# A nanobody against an anti-sigma factor antagonist

An arginine stands on a loop between a helix and a strand of the target, an anti-sigma factor antagonist from a candidate division KSB1 bacterium. Its long side chain offers a positive charge at the tip and a hydrocarbon stem for a binder to lean on.

Target sequence: MLFHFYSAEQMMYCETRHENKVLIVSIASHETHFALAHELRTTVFQHIDNGERRMLVDLSRCEFIDSTFLGVLVGSAKKMNAAQGEFKLAGLGRNVRRLLQLTNLNRVFEAYENRQEALAAFYNCREVF

Starting nanobody (VHH) sequence: DVQLVESGGGLVHPGGSLRLSCAASGRISGIYKMGWFRQAPGKDREFVAAIKVFWDPSYYADSVQGRFTISRDNDKNSVYLQMNSLKPEDTAVYYCAASSFGSPGRRSSGYAYWGRGTQVTVSS

Folding the sequences together gives this model.
Amino acid sequence: MLFHFYSAEQMMYCETRHENKVLIVSIASHETHFALAHELRTTVFQHIDNGERRMLVDLSRCEFIDSTFLGVLVGSAKKMNAAQGEFKLAGLGRNVRRLLQLTNLNRVFEAYENRQEALAAFYNCREVF
Amino acid sequence: DVQLVESGGGLVHPGGSLRLSCAASGRISGIYKMGWFRQAPGKDREFVAAIKVFWDPSYYADSVQGRFTISRDNDKNSVYLQMNSLKPEDTAVYYCAASSFGSPGRRSSGYAYWGRGTQVTVSS
């Protein structure tokens, strides 16, 4: 009983679901930390290894990211790129956008205002329509 | 803003080759991907090829796979389209396009900036 209370909160960092053949990884935390960064890396790398080639990380609930989490995002994009897949971000708040611009990582990531725009861009990245 | 200028179009016989260039200028720091589209008379604009500025995956339409090669020169903020084994059905206006961080302005299509185009004609 008591274990389930604490486990449920712990298990909500990275929520995954498929939508239109895109794996959506939603970050269920206002701020990132080392354990969350580790969970994201494990989740992303295992899914890419299992054949996922279209991935969206939804940061709409996350206001602050640290350098460890940013490093995981870069490593995730690199791994997906090596697999000839697509890795997109959505829902970047003001602080995250500023961090990416200040670090000159805005050329590394394909990023969209919201989940819906990002999902449509996967559709258009087949680039036949 | 970003300006894209295409060059290198022209008239070529079937089986010939052309190299298109696209130079980007202006606020180019946010560009993460550039590509080529084409539009034949009476048809819709269609994708040809794209390349990421930081990463190396390239994407090609099935109709040009193996014949066309996209490349980039980041020092010159330019992309190139090498077109080999040209066919009459490759005749079109070729447009350069660029995607930027947050896709400013318009759509979730991923390309916010477009050039004016360069004509490619493959004919006897």

Residues are numbered sequentially along each chain, not by an antibody scheme. All structures and effects on binding were computed, and none was measured.

In the starting model, that arginine, target R107, formed hydrogen bonds with the backbone of binder I28 and S29, and lay against binder V53 and F54. Binder W55 rested on target A77, K78, N81 and V108, binder K33 paired with target E110, and binder F101 covered target L92, L100, N106 and A111. Each step mutated the current lead, initially this design, and was compared with it. All mutations are in the binder.

## The binder's loops and the target's helices

The first step, P57->V + G102->Y + P104->V, was predicted to strengthen binding greatly. In CDR3, glycine 102 had only grazed the target, whereas tyrosine packed against target R97, a plausible partner for an aromatic ring. V104, like the proline before it, made no steady contact, and V57 in CDR2 loosened the hold on target N81. The pose shifted, bringing binder F37 and S109 against target C125 and letting binder K52 bond to the backbone of target G85. Replacing two prolines and a glycine may have reshaped the loops, but no single mutation could be credited. All three were carried forward in the new lead.

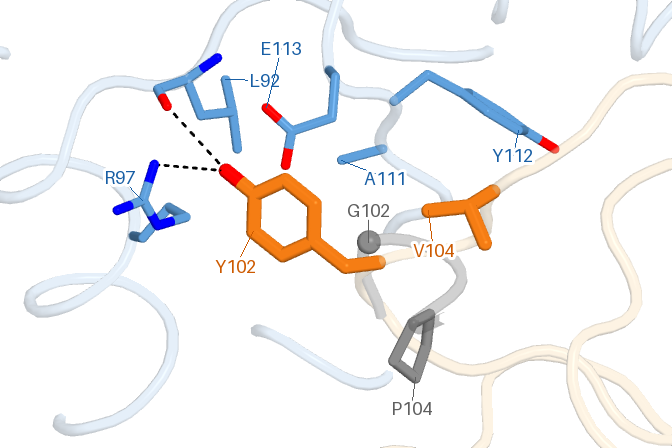
G102->Y and P104->V near target R97, A111 and Y112, with old side chains in gray, new ones in orange and target residues in blue. Dashes in these pictures mark polar contacts in a single prediction; the text follows the consensus of the predictions, so the two can differ.

With Y32->D + Y59->L + Y102->E, predicted affinity was far lower. Y32 in CDR1 had lain across target V108, F109 and E110, while aspartate merely brushed target R107. Glutamate at 102 lost the contact with target R97 despite its complementary charge, and L59 in CDR2 picked up target Q84. In the shifted pose, binder F101 left target L92, L100 and A111. Exchanging broad rings for acids probably cost too much packing, and the lead was kept.

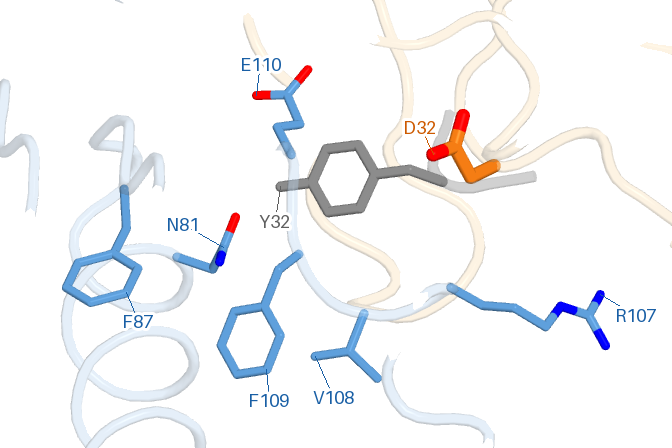
Y32->D beside target R107, V108, F109 and E110.

F54->I, in CDR2, was predicted to weaken binding. Phenylalanine had spanned target R107 and V108, but isoleucine reached only R107. Both side chains are hydrophobic, so the result suggested that the ring's length and flat shape mattered here. F54 stayed.

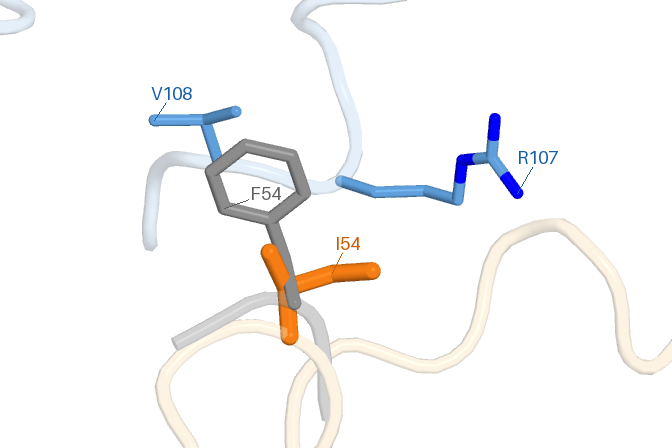
F54->I next to target R107 and V108.

## CDR3 and the target's C-terminal region

Predicted affinity was essentially unchanged by S109->G. This CDR3 serine had packed on target N124 and C125 and hydrogen-bonded to their backbone, and glycine gave up those interactions. Meanwhile, binder Y102 gained contact with target A111, Y112 and E113. Either the serine contributed little or the new packing made up for it. The mutation was not adopted.

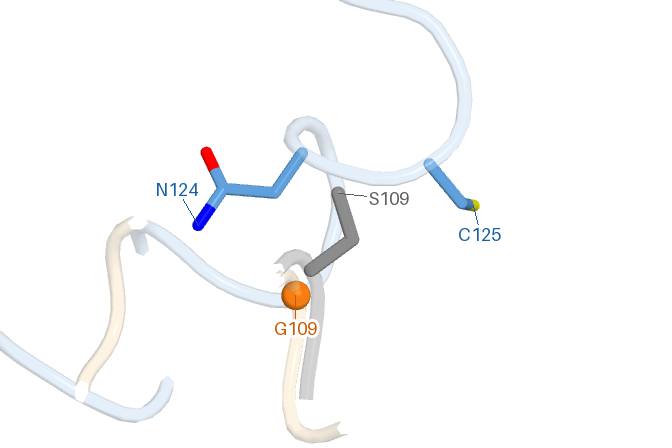
S109->G beside target N124 and C125.

## The polar rim and the hydrophobic patch

K33->N + K52->H + Y102->E was predicted to weaken binding severely. The variant could not be placed on the target with confidence, so only the old contacts offered clues. K33 in CDR1 had formed a salt bridge with target E110. K52 in CDR2 had formed another with target E86, besides bonding to target N81 and G85. Asparagine and histidine are shorter and mostly uncharged, making them unlikely substitutes, though the loss of Y102 could also have been responsible. The lead was unchanged.

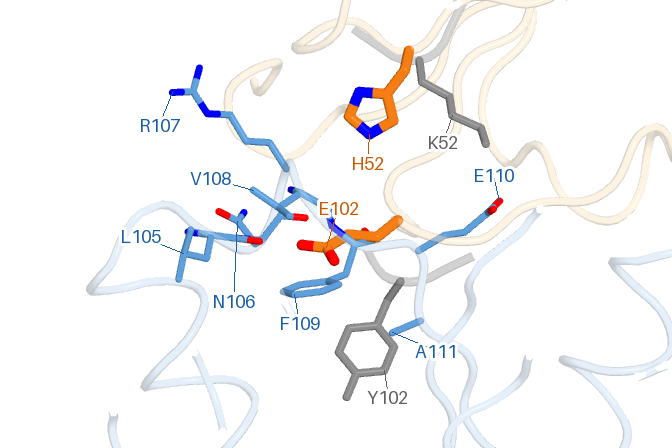
Y102->E and K52->H, with the variant laid onto the earlier pose and target N106, R107 and E110 among the residues drawn.

The single mutation F101->R also left predicted affinity far lower. This CDR3 phenylalanine had nestled among target L92, R97, L100, N106, F109 and A111, with a backbone hydrogen bond to A111. Of these partners, arginine kept only N106. The pose moved, and new contacts with target E127 did not compensate. A positive charge was probably a poor fit for a largely hydrophobic patch bordered by target R97, and F101 was retained.

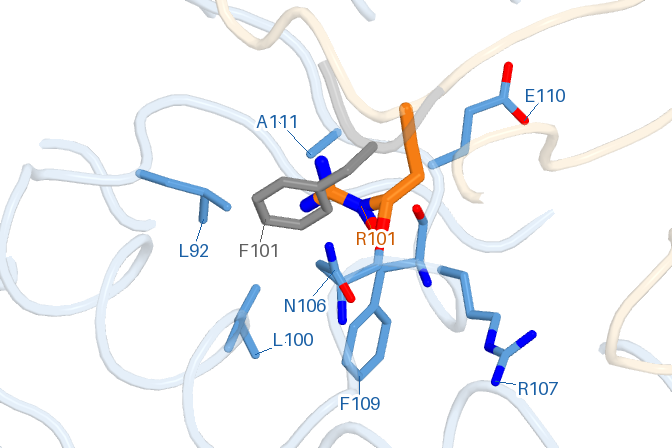
F101->R near target L92, L100, N106 and F109.

## The flank of CDR3 and the neighboring loops

Predicted affinity fell with G110->R. The CDR3 glycine had sat at the edge of target E110 and Y112, but arginine formed no salt bridge to that glutamate, nor any steady contact. The binder shifted, and its F37 and S109 came away from target C125. There may have been no room for a long side chain in the old pose. The glycine stayed.

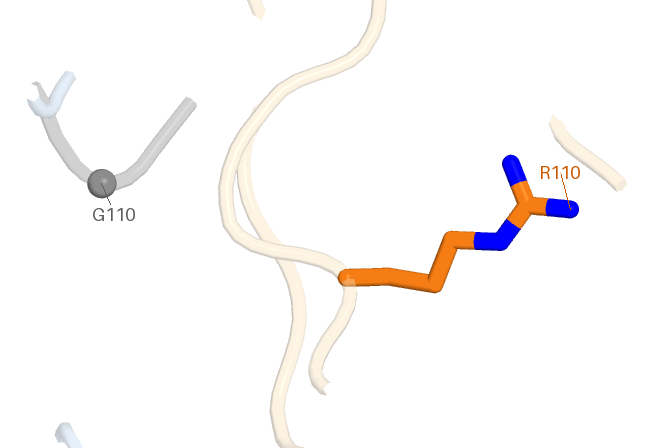
G110->R, with the old binder laid onto the new pose and no target residue close enough to draw.

Y32->N + D56->G + F101->G was predicted to weaken binding and was set aside. G101 kept the backbone hydrogen bond to target A111 but lost the ring's packing. N32 traded the tyrosine's broad contact for packing on target R107 and a bond to the backbone of target F109. Position 56 in CDR2 had no steady contact either way. As the pose changed, binder F54 also left target R107. The hydrogen bonds apparently could not replace the lost aromatic surface.

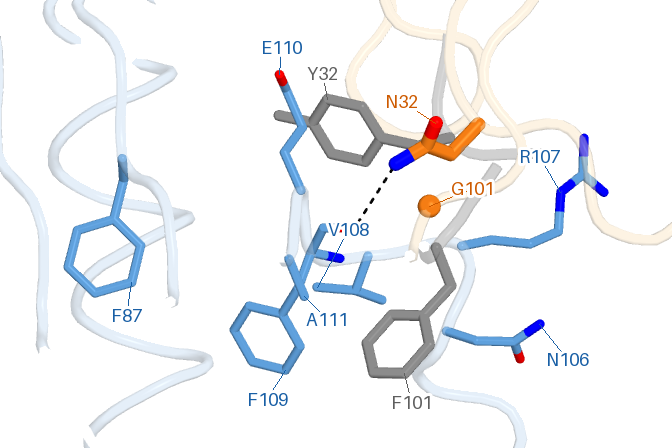
F101->G and Y32->N near target R107, F109, E110 and A111.

For G110->K, predicted affinity was again lower. Like arginine, lysine found no steady partner, and the shifted binder lost the same contacts with target C125. The agreement suggested that a long, basic side chain did not suit this position, even with an acid nearby. The lead stood.

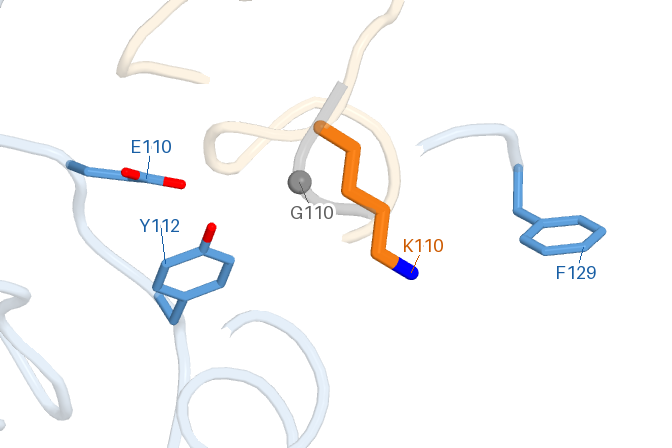
G110->K with target E110, Y112 and F129.

The combination S29->N + V57->A + R107->K was predicted to weaken binding. In CDR1, asparagine skimmed target N106 and R107 just as serine had. A57 lost a faint contact with target N81, and the binder's own residue 107, in CDR3, exchanged a glancing contact with target N124 for one with target A120. These small differences did not explain the result. None of the mutations was kept.

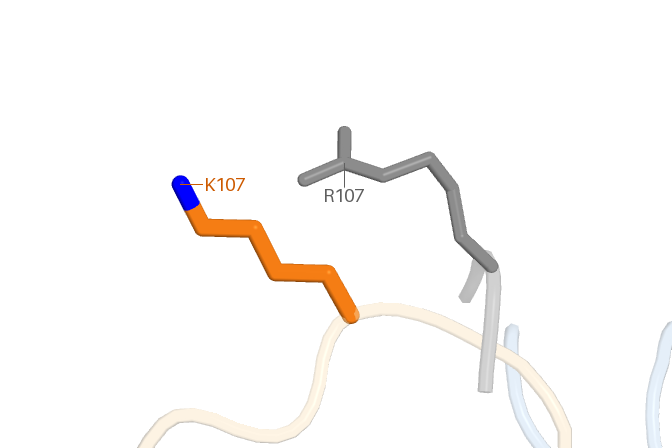
Binder R107->K, with the old binder laid onto the new pose and no target residue near enough to show.

K52->D + F54->G + G110->T brought a steep drop in predicted affinity. No reliable pose emerged. Aspartate put a negative charge where lysine had paired with target E86, glycine removed the ring from target R107 and V108, and threonine added bulk at binder position 110. Any of these could have contributed, and the variant was discarded.

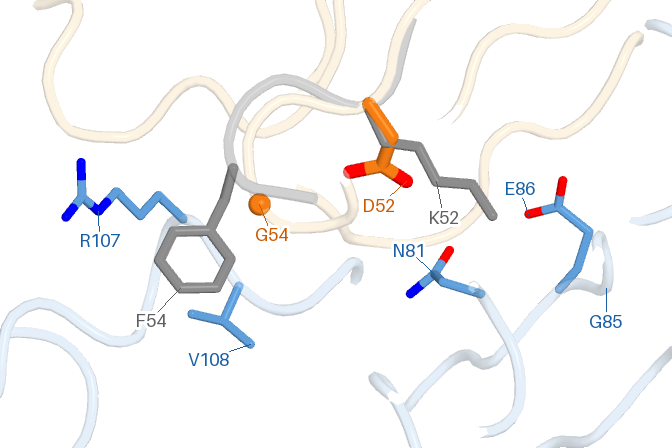
K52->D and F54->G laid onto the earlier pose, near target N81, E86, R107 and V108.

F101->R + Y102->P + G105->S, all in CDR3, was predicted to weaken binding sharply. The position of this binder was also uncertain. F101->R had already been very costly alone. Proline further removed the ring that met target R97 and would restrict the backbone, while G105 had made no steady contact. Their separate effects could not be read, and the lead remained.

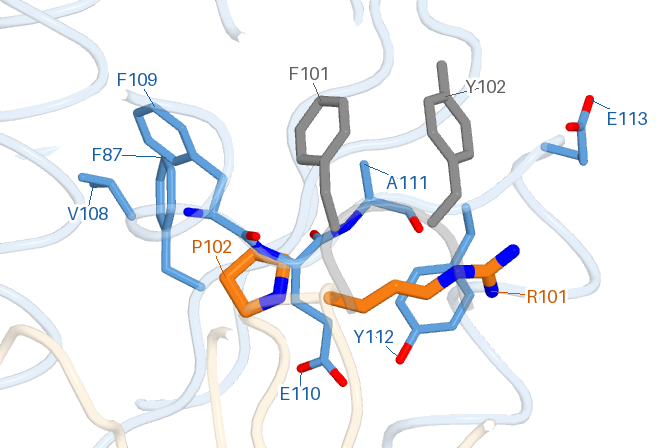
F101->R and Y102->P laid onto the earlier pose, near target F109, E110, A111 and Y112.

## CDR1, CDR3 and the loop around target N106

S29->D was predicted to strengthen binding. Serine had only skimmed target N106 and R107, whereas D29 formed a hydrogen bond to N106 through its own backbone. The acid may have been favored near the positive charge of target R107, although no salt bridge appeared. The pose shifted so that target E127 gained a salt bridge with binder K33, packing from framework residue F47 and a hydrogen bond from binder Y59. Binder F101 left target L92 and A111 but stayed on L100. The benefit probably came from this wider rearrangement, and the variant became the current lead.

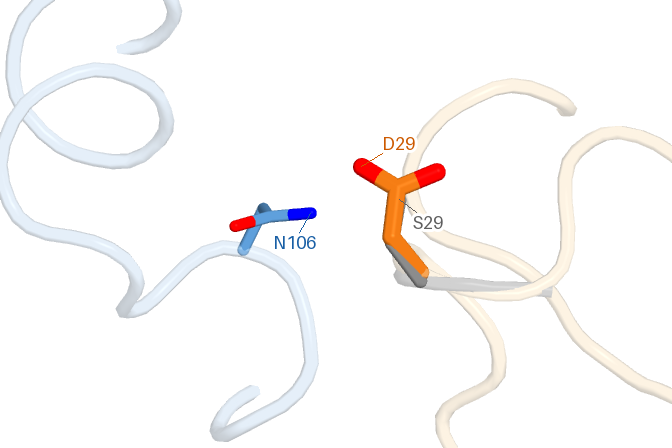
S29->D beside target N106.

With A112->D, predicted affinity was lower. Neither residue at this CDR3 position made steady contact, so the effect was presumably indirect. The pose moved, breaking the bond from binder D29 to target N106 and the packing of binder Y59 on target E127. Binder F101 regained target L92, F109 and A111 while losing R97, which did not offset the cost. Alanine was retained.

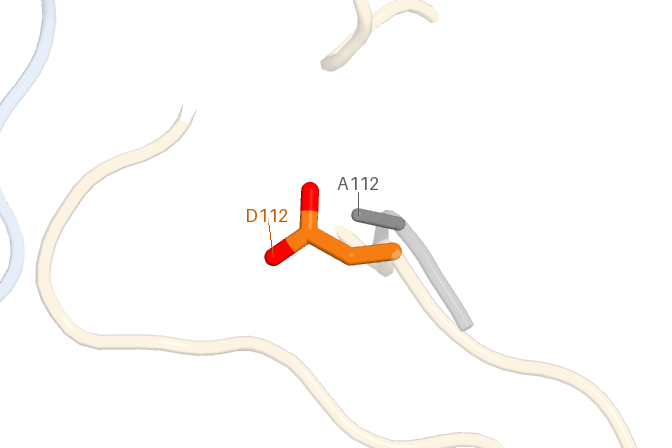
A112->D, with no target residue close enough to draw.

Predicted affinity was far lower for F101->R + Y102->P + S108->P. No dependable complex was obtained. In the current lead, F101 lay against target R97, L100, Q101 and N106, and Y102 packed on target Q101 and bonded to N106. S108 had no steady partner. Removing both rings and adding two prolines probably disturbed the contact surface and shape of CDR3, and the variant was dropped.

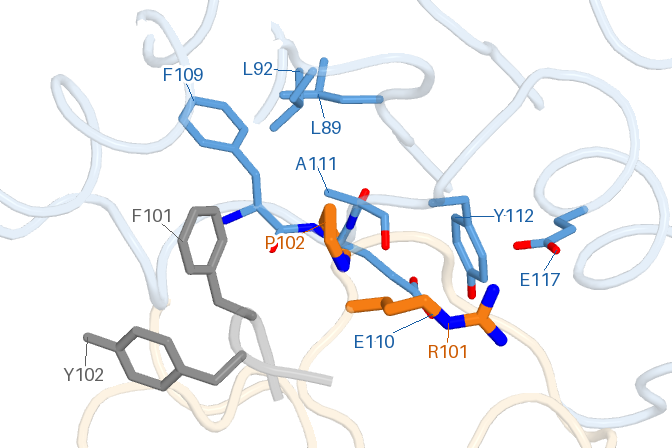
Y102->P and F101->R laid onto the earlier pose, with target L92, F109, A111 and Y112.

S58->A + G110->A + A112->D was predicted to weaken binding. A110 gained packing on target A121, while positions 58 in CDR2 and 112 remained without steady contacts. The bond from binder D29 to target N106 disappeared, as it had with A112->D alone. That mutation might account for the decline, leaving the effect of the new alanines unresolved. The lead did not change.

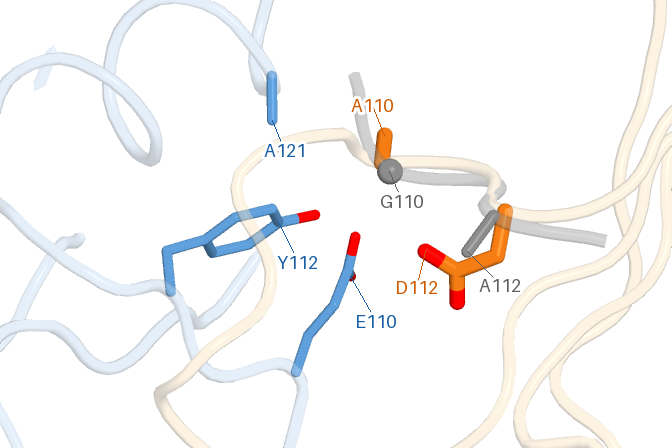
G110->A and A112->D with target E110, Y112 and A121.

G30->W + W55->D + F101->H was predicted to weaken binding heavily. The model gave no trustworthy placement. W55 in CDR2 had covered target A77, K78, N81 and V108 and bonded to the backbone of V108, a role a small acid could hardly fill. Histidine made position 101 more polar, and tryptophan at 30 may have crowded CDR1 near target N106 and R107. The causes could not be separated, and none of the mutations was adopted.

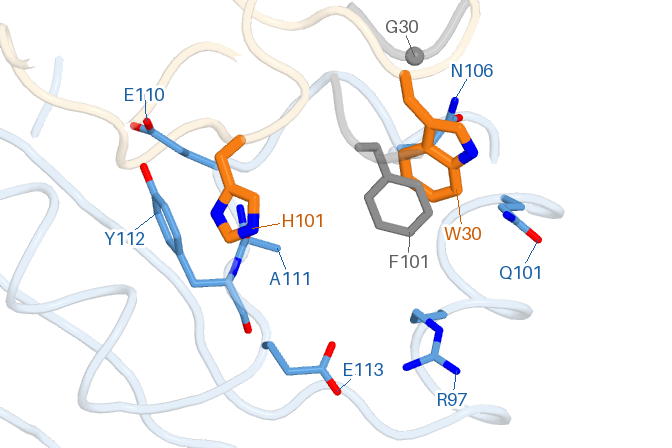
F101->H and G30->W laid onto the earlier pose, with target R97, Q101 and N106 among the residues drawn.

## The whole interface

The best design carried S29->D + P57->V + G102->Y + P104->V. Its predicted affinity was far higher than that of the starting nanobody, and its interface was modelled with confidence.

Final sequence: DVQLVESGGGLVHPGGSLRLSCAASGRIDGIYKMGWFRQAPGKDREFVAAIKVFWDVSYYADSVQGRFTISRDNDKNSVYLQMNSLKPEDTAVYYCAASSFYSVGRRSSGYAYWGRGTQVTVSS

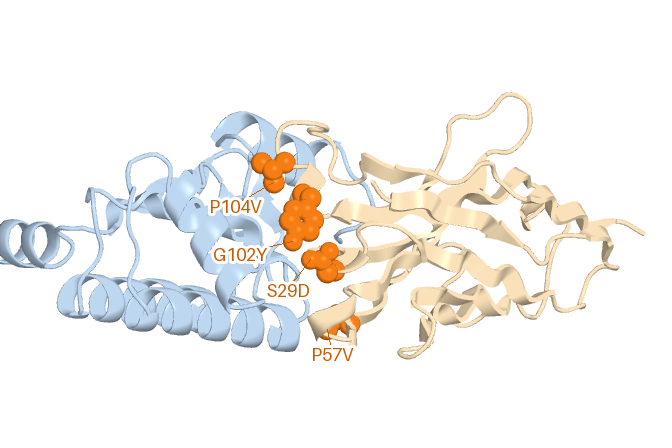
The final complex, with the target in pale blue, the binder in pale orange and the side chains that differ from the start as orange spheres.

The predictions favored aromatic side chains across the center of this site. Binder F101 covered target R97, L100, Q101 and N106, with Y102 alongside, and binder F54 bridged target R107 and V108. Single mutations supported F101 and F54 directly. Binder Y32, on target V108 to E110, and W55, against the helix bearing target A77 and N81, were changed only in combinations, as was Y102, so the case for them was less direct. Binder V104 added packing on target A111 to E113 in the final pose.

Around that center, the models favored lysines at binder positions 33 and 52 to meet target E110, E127 and E86, and aspartate at 29 near target N106. Binder F47, Y59 and Y111 gathered around target E127. The predictions argued against shrinking the central rings or replacing them with charged residues, against long basic side chains at binder position 110, and against aspartate at binder position 112.